Client: The target is a cupin domain-containing protein from Leisingera aquaemixtae: MPQQGCVEVQNDQFGKEHPWHQHDTDETIVVLNGQLLFYWEGGEAICKSGDVIELPRGVRHGSKASFGDVQYLISFANVDFAR

The starting nanobody, numbered sequentially, is: EVQLVESGGGLVQPGGSLRLSCVGSGRITDNHVLGWYRQAPGQEPEFLARIFPLDVTIYADSVKGRFTISRDLAKSTVYLQMDYLKPEDTAVYYCNAINIVTKTEAWGQGTQVTVSS

The two are predicted to dock like this:
Amino acid sequence: MPQQGCVEVQNDQFGKEHPWHQHDTDETIVVLNGQLLFYWEGGEAICKSGDVIELPRGVRHGSKASFGDVQYLISFANVDFAR
Amino acid sequence: EVQLVESGGGLVQPGGSLRLSCVGSGRITDNHVLGWYRQAPGQEPEFLARIFPLDVTIYADSVKGRFTISRDLAKSTVYLQMDYLKPEDTAVYYCNAINIVTKTEAWGQGTQVTVSS
Repeated sequence: MPQQGCVEVQNDQFGKEHPWHQHDTDETIVVLNGQLLFYWEGGEAICKSGDVIELPRGVRHGSKASFGDVQYLISFANVDFAR
Repeated sequence: EVQLVESGGGLVQPGGSLRLSCVGSGRITDNHVLGWYRQAPGQEPEFLARIFPLDVTIYADSVKGRFTISRDLAKSTVYLQMDYLKPEDTAVYYCNAINIVTKTEAWGQGTQVTVSS
């Protein structure tokens, strides 16, 4: 029986940045409100409400709330029972 | 807060279809992220599908094209339409709801789906 959440809610205030990093898991990011500057080694994009970012494991990236507060969700395929 | 109850599981022939329903005791709104998982005996839990606010959907590669998640907010219900079922789809299926405002999470108790020749 799953014991913990598979979606993480992020409410980043204007100016908040998650600089260059990577994950061991595949993730999907869904922007709900506001705009998120998302960047990777090949470029950058401004992601807005309703946009989906497919993020394979090991891809270096970062994000910044460059245009005001932003709300987005991080969706995990794997269920983490240890959390 | 929200309690979830799955239904619609059962025995089905290979190639058949089933529609699972998951009803929330409280109101399911566009503040909820809804999803389906399954777990077969001796296997790790497997993500199947998720529907987000604004009706954004994602699917696991293993079920893409065969399974469809949808929701009816007026009925506080999320659905999983499963087509072209195979014996390897046999599992207990769970629905999940996450309220993105309260950050509360709920899981159903599961419904058994058995696909047998």

Consultant: All structures and binding outcomes here are computed predictions, with no measurements behind them.

Client: Could changing the nanobody's F to L at position 52 and L to G at position 54 weaken the interaction?

Consultant: Yes, it likely weakens it. In the starting design, our reference, F52 in CDR2 rests against target V30, L73 and S75, while L54 grazes target L32, S49 and G50. The mutant has no reliable placement. Leucine may cover that patch less fully, and glycine may loosen the loop, but their effects cannot be separated.

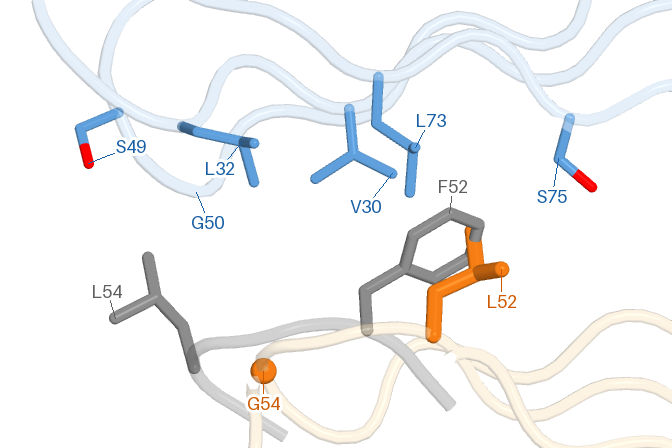
F to L at position 52 and L to G at position 54 near target V30, L32 and L73, with old side chains gray, new ones orange and target residues blue. Only one of the repeated predictions is pictured each time, with dashes for its possible hydrogen bonds; only those that persist from model to model count as bonds in the text.

Client: What do V to M at position 33 and I to L at position 100 do to affinity?

Consultant: They are predicted to lower it sharply. V33 in CDR1 brushes target V7 and L73, and I100 in CDR3 lies against target V9 and L73. Both substitutions remain hydrophobic, so shape may be the problem, though the mutant's position is too uncertain to tell.

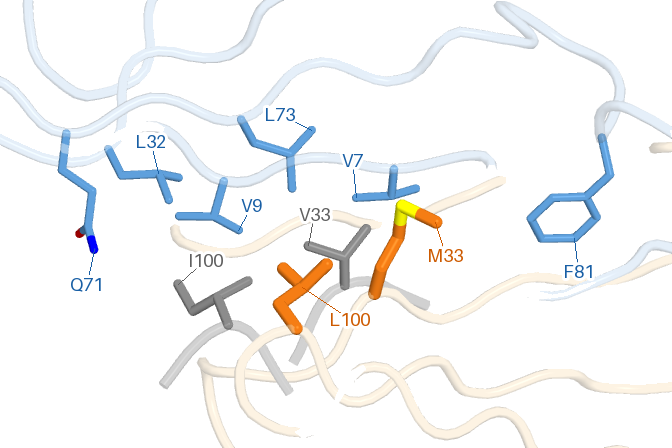
V to M at position 33 and I to L at position 100, beside target V7, V9 and L73.

Client: Is binding enhanced by F to I at position 52 with V to A at position 56?

Consultant: No, predicted binding is greatly diminished. V56 in CDR2 touches target V30 and G50, so it shares V30 with F52. Shrinking both plausibly leaves this hydrophobic strand surface poorly covered, and no dependable arrangement emerges.

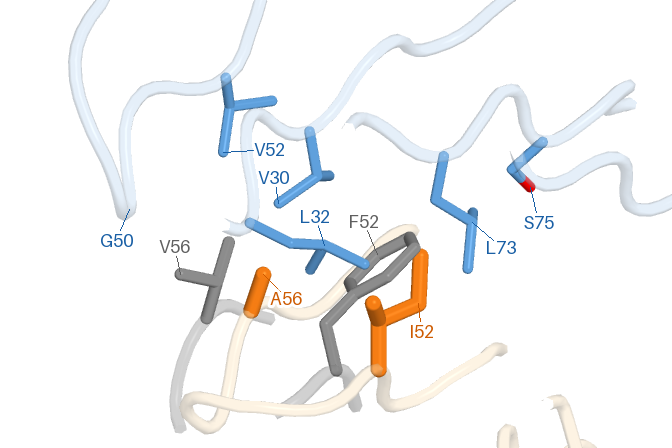
F to I at position 52 and V to A at position 56, around target V30, G50 and L73.

Client: Could V to I at position 33 with L to G at position 54 weaken the interaction?

Consultant: Yes, it likely weakens it severely, leaving no convincing fit. Both original residues touch the target only lightly, so their contacts do not explain so large a loss.

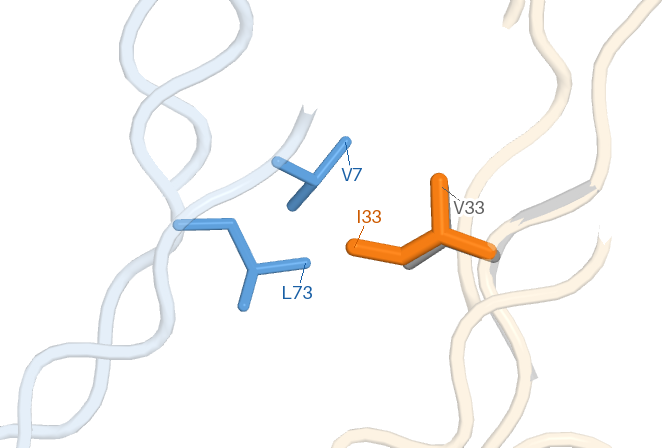
V to I at position 33 near target V7 and L73, with the mutant laid onto the reference pose.

Client: What does P to T at position 53 do to affinity?

Consultant: It should lower it. P53 in CDR2 leans on target L32, and with threonine the binding orientation becomes uncertain. Proline's ring offers a nonpolar surface and restrains the backbone, and either may help this loop sit here.

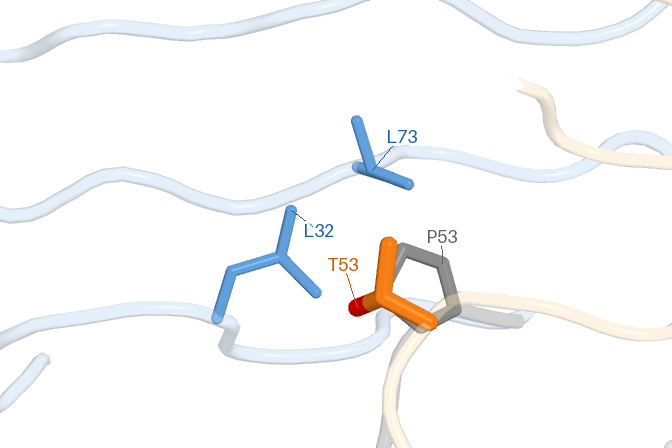
P to T at position 53, near target L32 and L73.

Client: Is binding enhanced by F to L at position 52 with L to N at position 54?

Consultant: No, it is predicted to be diminished, with no settled pose. Asparagine could offer hydrogen bonds near target S49, yet this pair fares much like the one with glycine. That casts suspicion on their shared loss of F52, without isolating it.

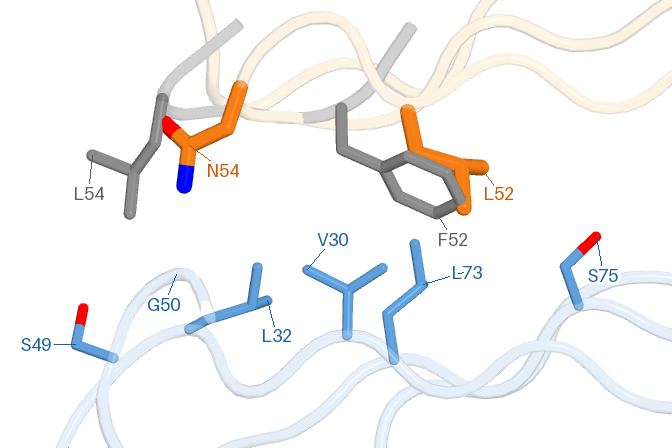
F to L at position 52 and L to N at position 54, near target V30, S49 and L73.

Client: Could I to N at position 100 weaken the interaction?

Consultant: Yes, it likely weakens it drastically, and the complex cannot be placed with confidence. Target V9 and L73, which I100 covers, have no side-chain groups to satisfy an amide. This single substitution suggests the site needs a substantial nonpolar surface.

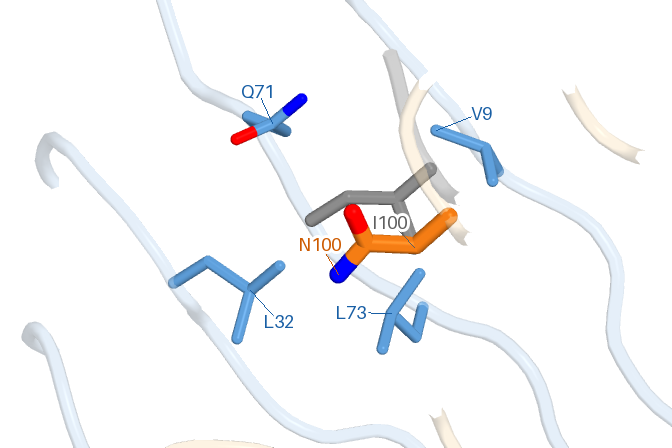
I to N at position 100, beside target V9 and L73.

Client: What do P to N at position 53 and V to I at position 56 do to affinity?

Consultant: Nothing meaningful; predicted affinity holds steady, but the nanobody binds differently. N53 hydrogen-bonds to the backbone of target V52 and E54, and I56 meets target W40, P56 and V59. This says little about either residue at the original site, and the reference stays.

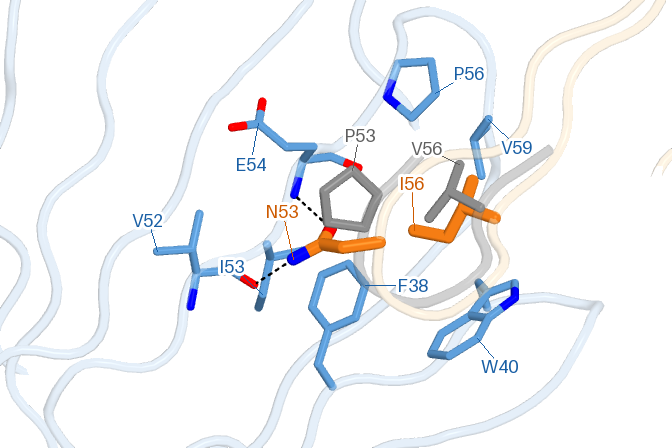
P to N at position 53 and V to I at position 56 near target W40, V52, E54 and P56, with the old binder laid onto the new pose.

Client: Is binding enhanced by L to K at position 54?

Consultant: Yes, it is predicted to be enhanced. Where leucine only skimmed the surface, lysine hydrogen-bonds to target N33, S49 and the backbone of L32. A long side chain ending in a donor seems to suit this polar rim. Framework Y37 also gains a hydrogen bond to the backbone of target F76. This mutant becomes the reference.

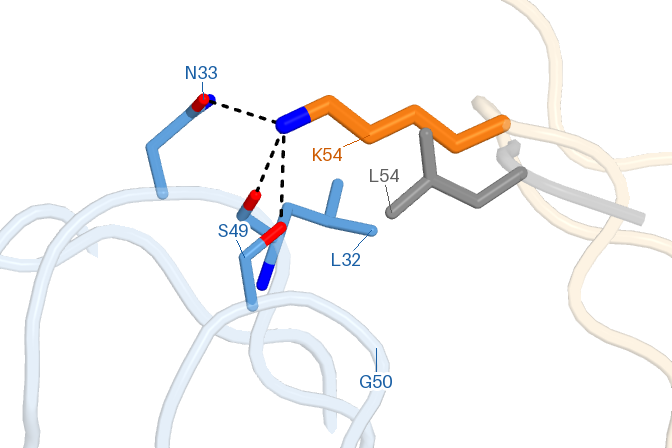
L to K at position 54, beside target L32, N33 and S49.

Client: Could I to V at position 98 with I to Y at position 100 weaken the interaction?

Consultant: Unlikely; they should strengthen it. In CDR3, V98 keeps isoleucine's contact with target V7 but gives up C6, which the nanobody's Y37 also loses. Y100 retains target V9 and L73 and reaches L32, so its broad ring may cover more of the hydrophobic face. Both substitutions enter the reference.

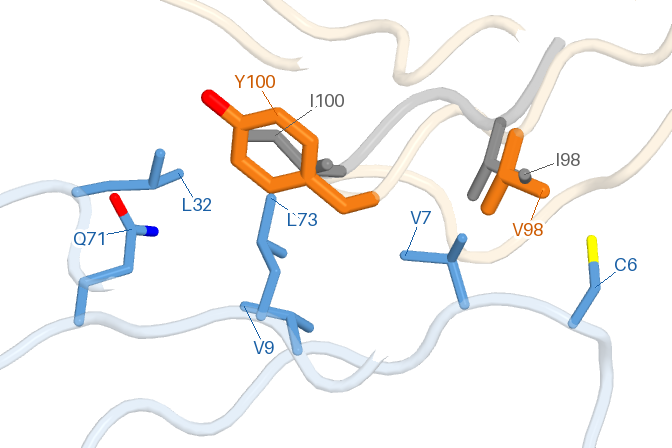
I to V at position 98 and I to Y at position 100, near target V7, V9, L32 and L73.

Client: What do K to R at position 54 and Y to I at position 100 do to affinity?

Consultant: They should lower it. R54 preserves lysine's hydrogen bonds to target S49 and the L32 backbone, whereas I100 falls short of L32. Other contacts shift both ways: the nanobody's I58 gains target V52, for example, while its F52 loses S75. Losing the tyrosine is the likelier cause, though arginine may contribute.

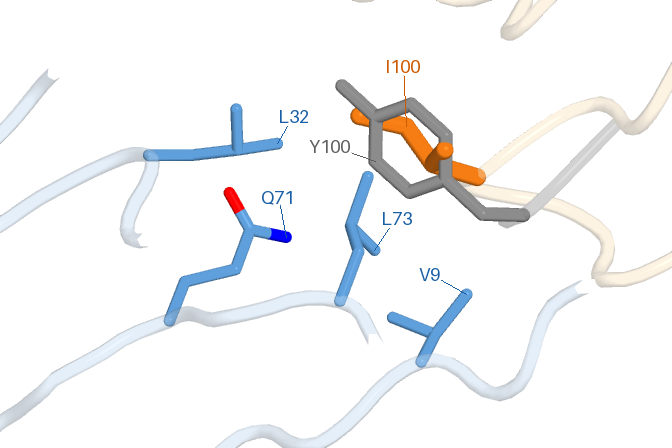
Y to I at position 100, near target V9, L32 and L73.

Client: Is binding enhanced by N to R at position 96 with E to R at position 105?

Consultant: No, predicted binding falls steeply. These CDR3 positions make only glancing contacts before and after, 96 near target C6 and 105 near target G5 and R83. The nanobody's R50 slips off target C6 and V7, and takes over from Y37 in bonding to the target's F76 backbone. Added bulk, or positive charge near R83, may be responsible.

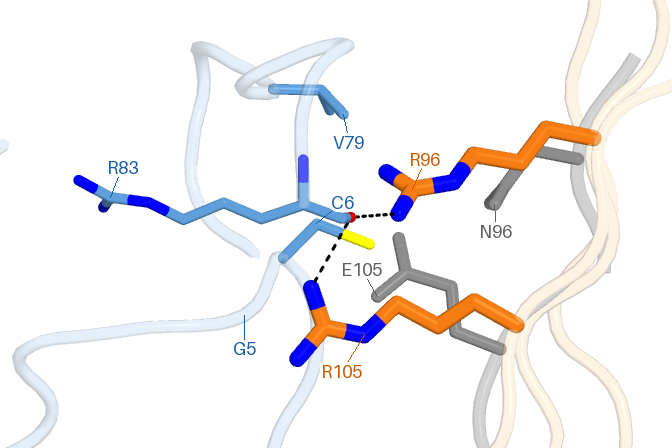
N to R at position 96 and E to R at position 105, near target G5, C6, V79 and R83.

Client: Could V to I at position 33 with K to E at position 54 weaken the interaction?

Consultant: Yes, it likely weakens it greatly. I33 keeps target V7 and adds L73, but E54 finds no lasting partner, and the nanobody's V56 loses target V30. A carboxylate cannot replace lysine as a donor to the target's L32 backbone, which may explain the drop. Still, I33 also appeared in an earlier poor mutant and may share the blame.

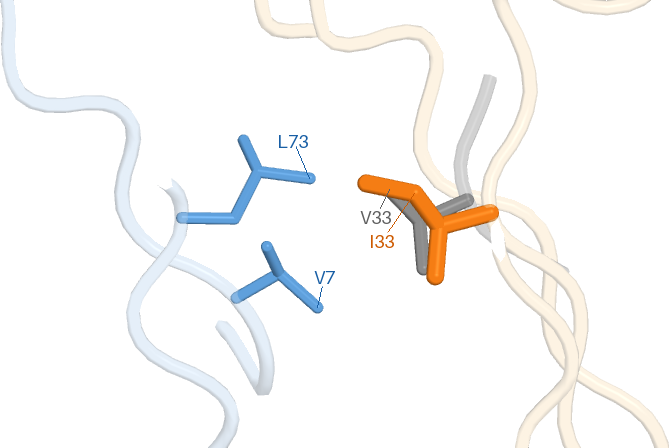
V to I at position 33, beside target V7 and L73.

Client: What do V to I at position 56 and E to F at position 105 do to affinity?

Consultant: They should raise it. I56 keeps valine's contacts with target V30 and G50. Where glutamate hardly engaged, F105 lies along Q3, Q4 and G5 in the target's N-terminal loop. The nanobody's N96 and V98 now engage target G5 too, and Y37 regains C6, although R50 loses C6 and W107 loses R83. The ring may help seat that loop, but neither substitution is isolated. Both join the reference.

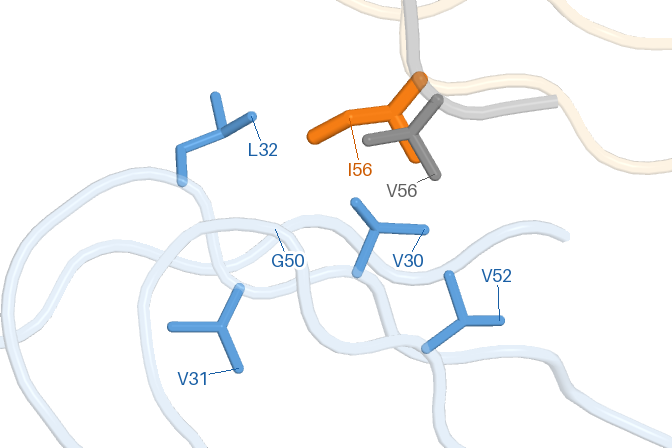
V to I at position 56, near target V30 and G50.

Client: Is binding enhanced by I to R at position 56?

Consultant: No, it is expected to be much diminished. Arginine hydrogen-bonds to the target's G50 backbone and touches its V52, but abandons V30. The nanobody's K54 and N96 also lose their bonds to the backbone of target L32 and G5. A new hydrogen bond apparently cannot repay the lost hydrophobic fit and the disturbance around it.

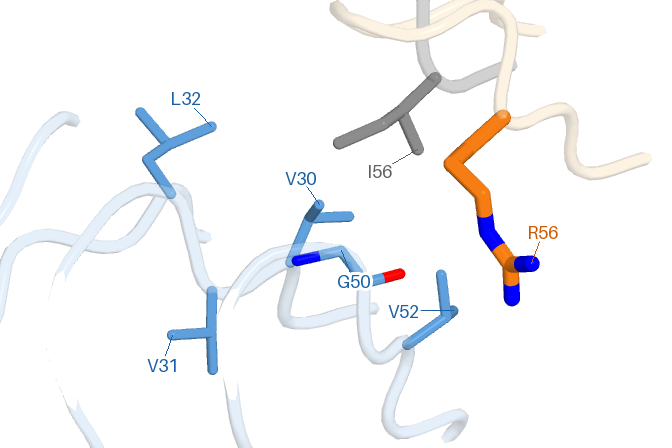
I to R at position 56, near target V30, G50 and V52.

Client: Could F to L at position 52 with I to T at position 58 weaken the interaction?

Consultant: Yes, it likely weakens it badly, and no trustworthy pose remains. I58 in CDR2 sits against target T28, so both substitutions trim nonpolar cover from the same strand. Every mutant replacing F52 fares worse, though always alongside another change.

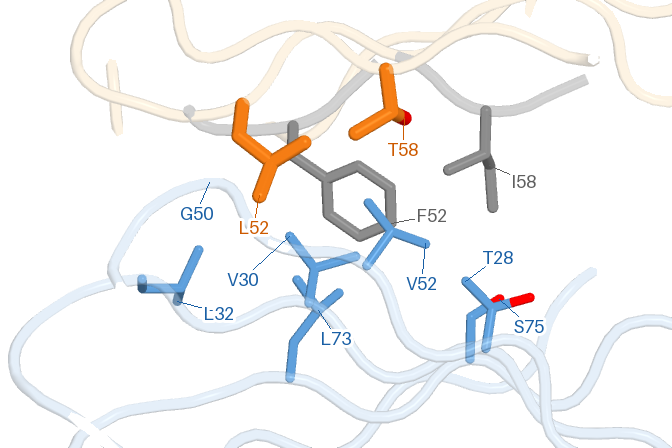
F to L at position 52 and I to T at position 58, near target T28, V30, L73 and S75.

Client: Which design comes out best?

Consultant: The reference carrying K54, I56, V98, Y100 and F105, which is predicted to bind far better than the start, with a confidently modelled interface: EVQLVESGGGLVQPGGSLRLSCVGSGRITDNHVLGWYRQAPGQEPEFLARIFPKDITIYADSVKGRFTISRDLAKSTVYLQMDYLKPEDTAVYYCNAVNYVTKTFAWGQGTQVTVSS

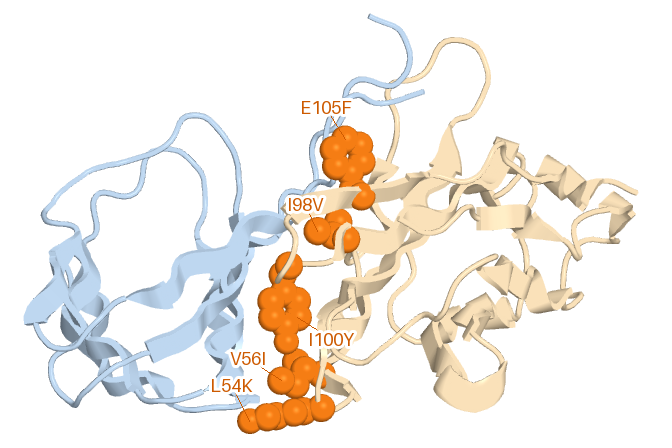
The whole final complex, with the target pale blue, the binder pale orange and side chains that differ from the start as orange spheres.

Client: What does this target want from a binder?

Consultant: The predictions favor broad hydrophobic cover of the target's V7, V9, V30, L32 and L73. The nanobody supplies it through aromatic F52 and Y100, with P53 and branched V33, I56 and V98, while I58 covers target T28.

At the edges, they favor a donor such as K54 for target S49 and the L32 backbone, and probably an aromatic at 105 for the N-terminal loop. The nanobody's R50 bonds to target S75, and framework Y37, P45, F47 and W107 meet the target's loop from F76 to F81.

They disfavor asparagine at 100, arginine at 56 and threonine at 53. On evidence from paired substitutions only, they also argue against shrinking F52, enlarging V33, putting glycine or glutamate at 54, and placing arginines at 96 and 105.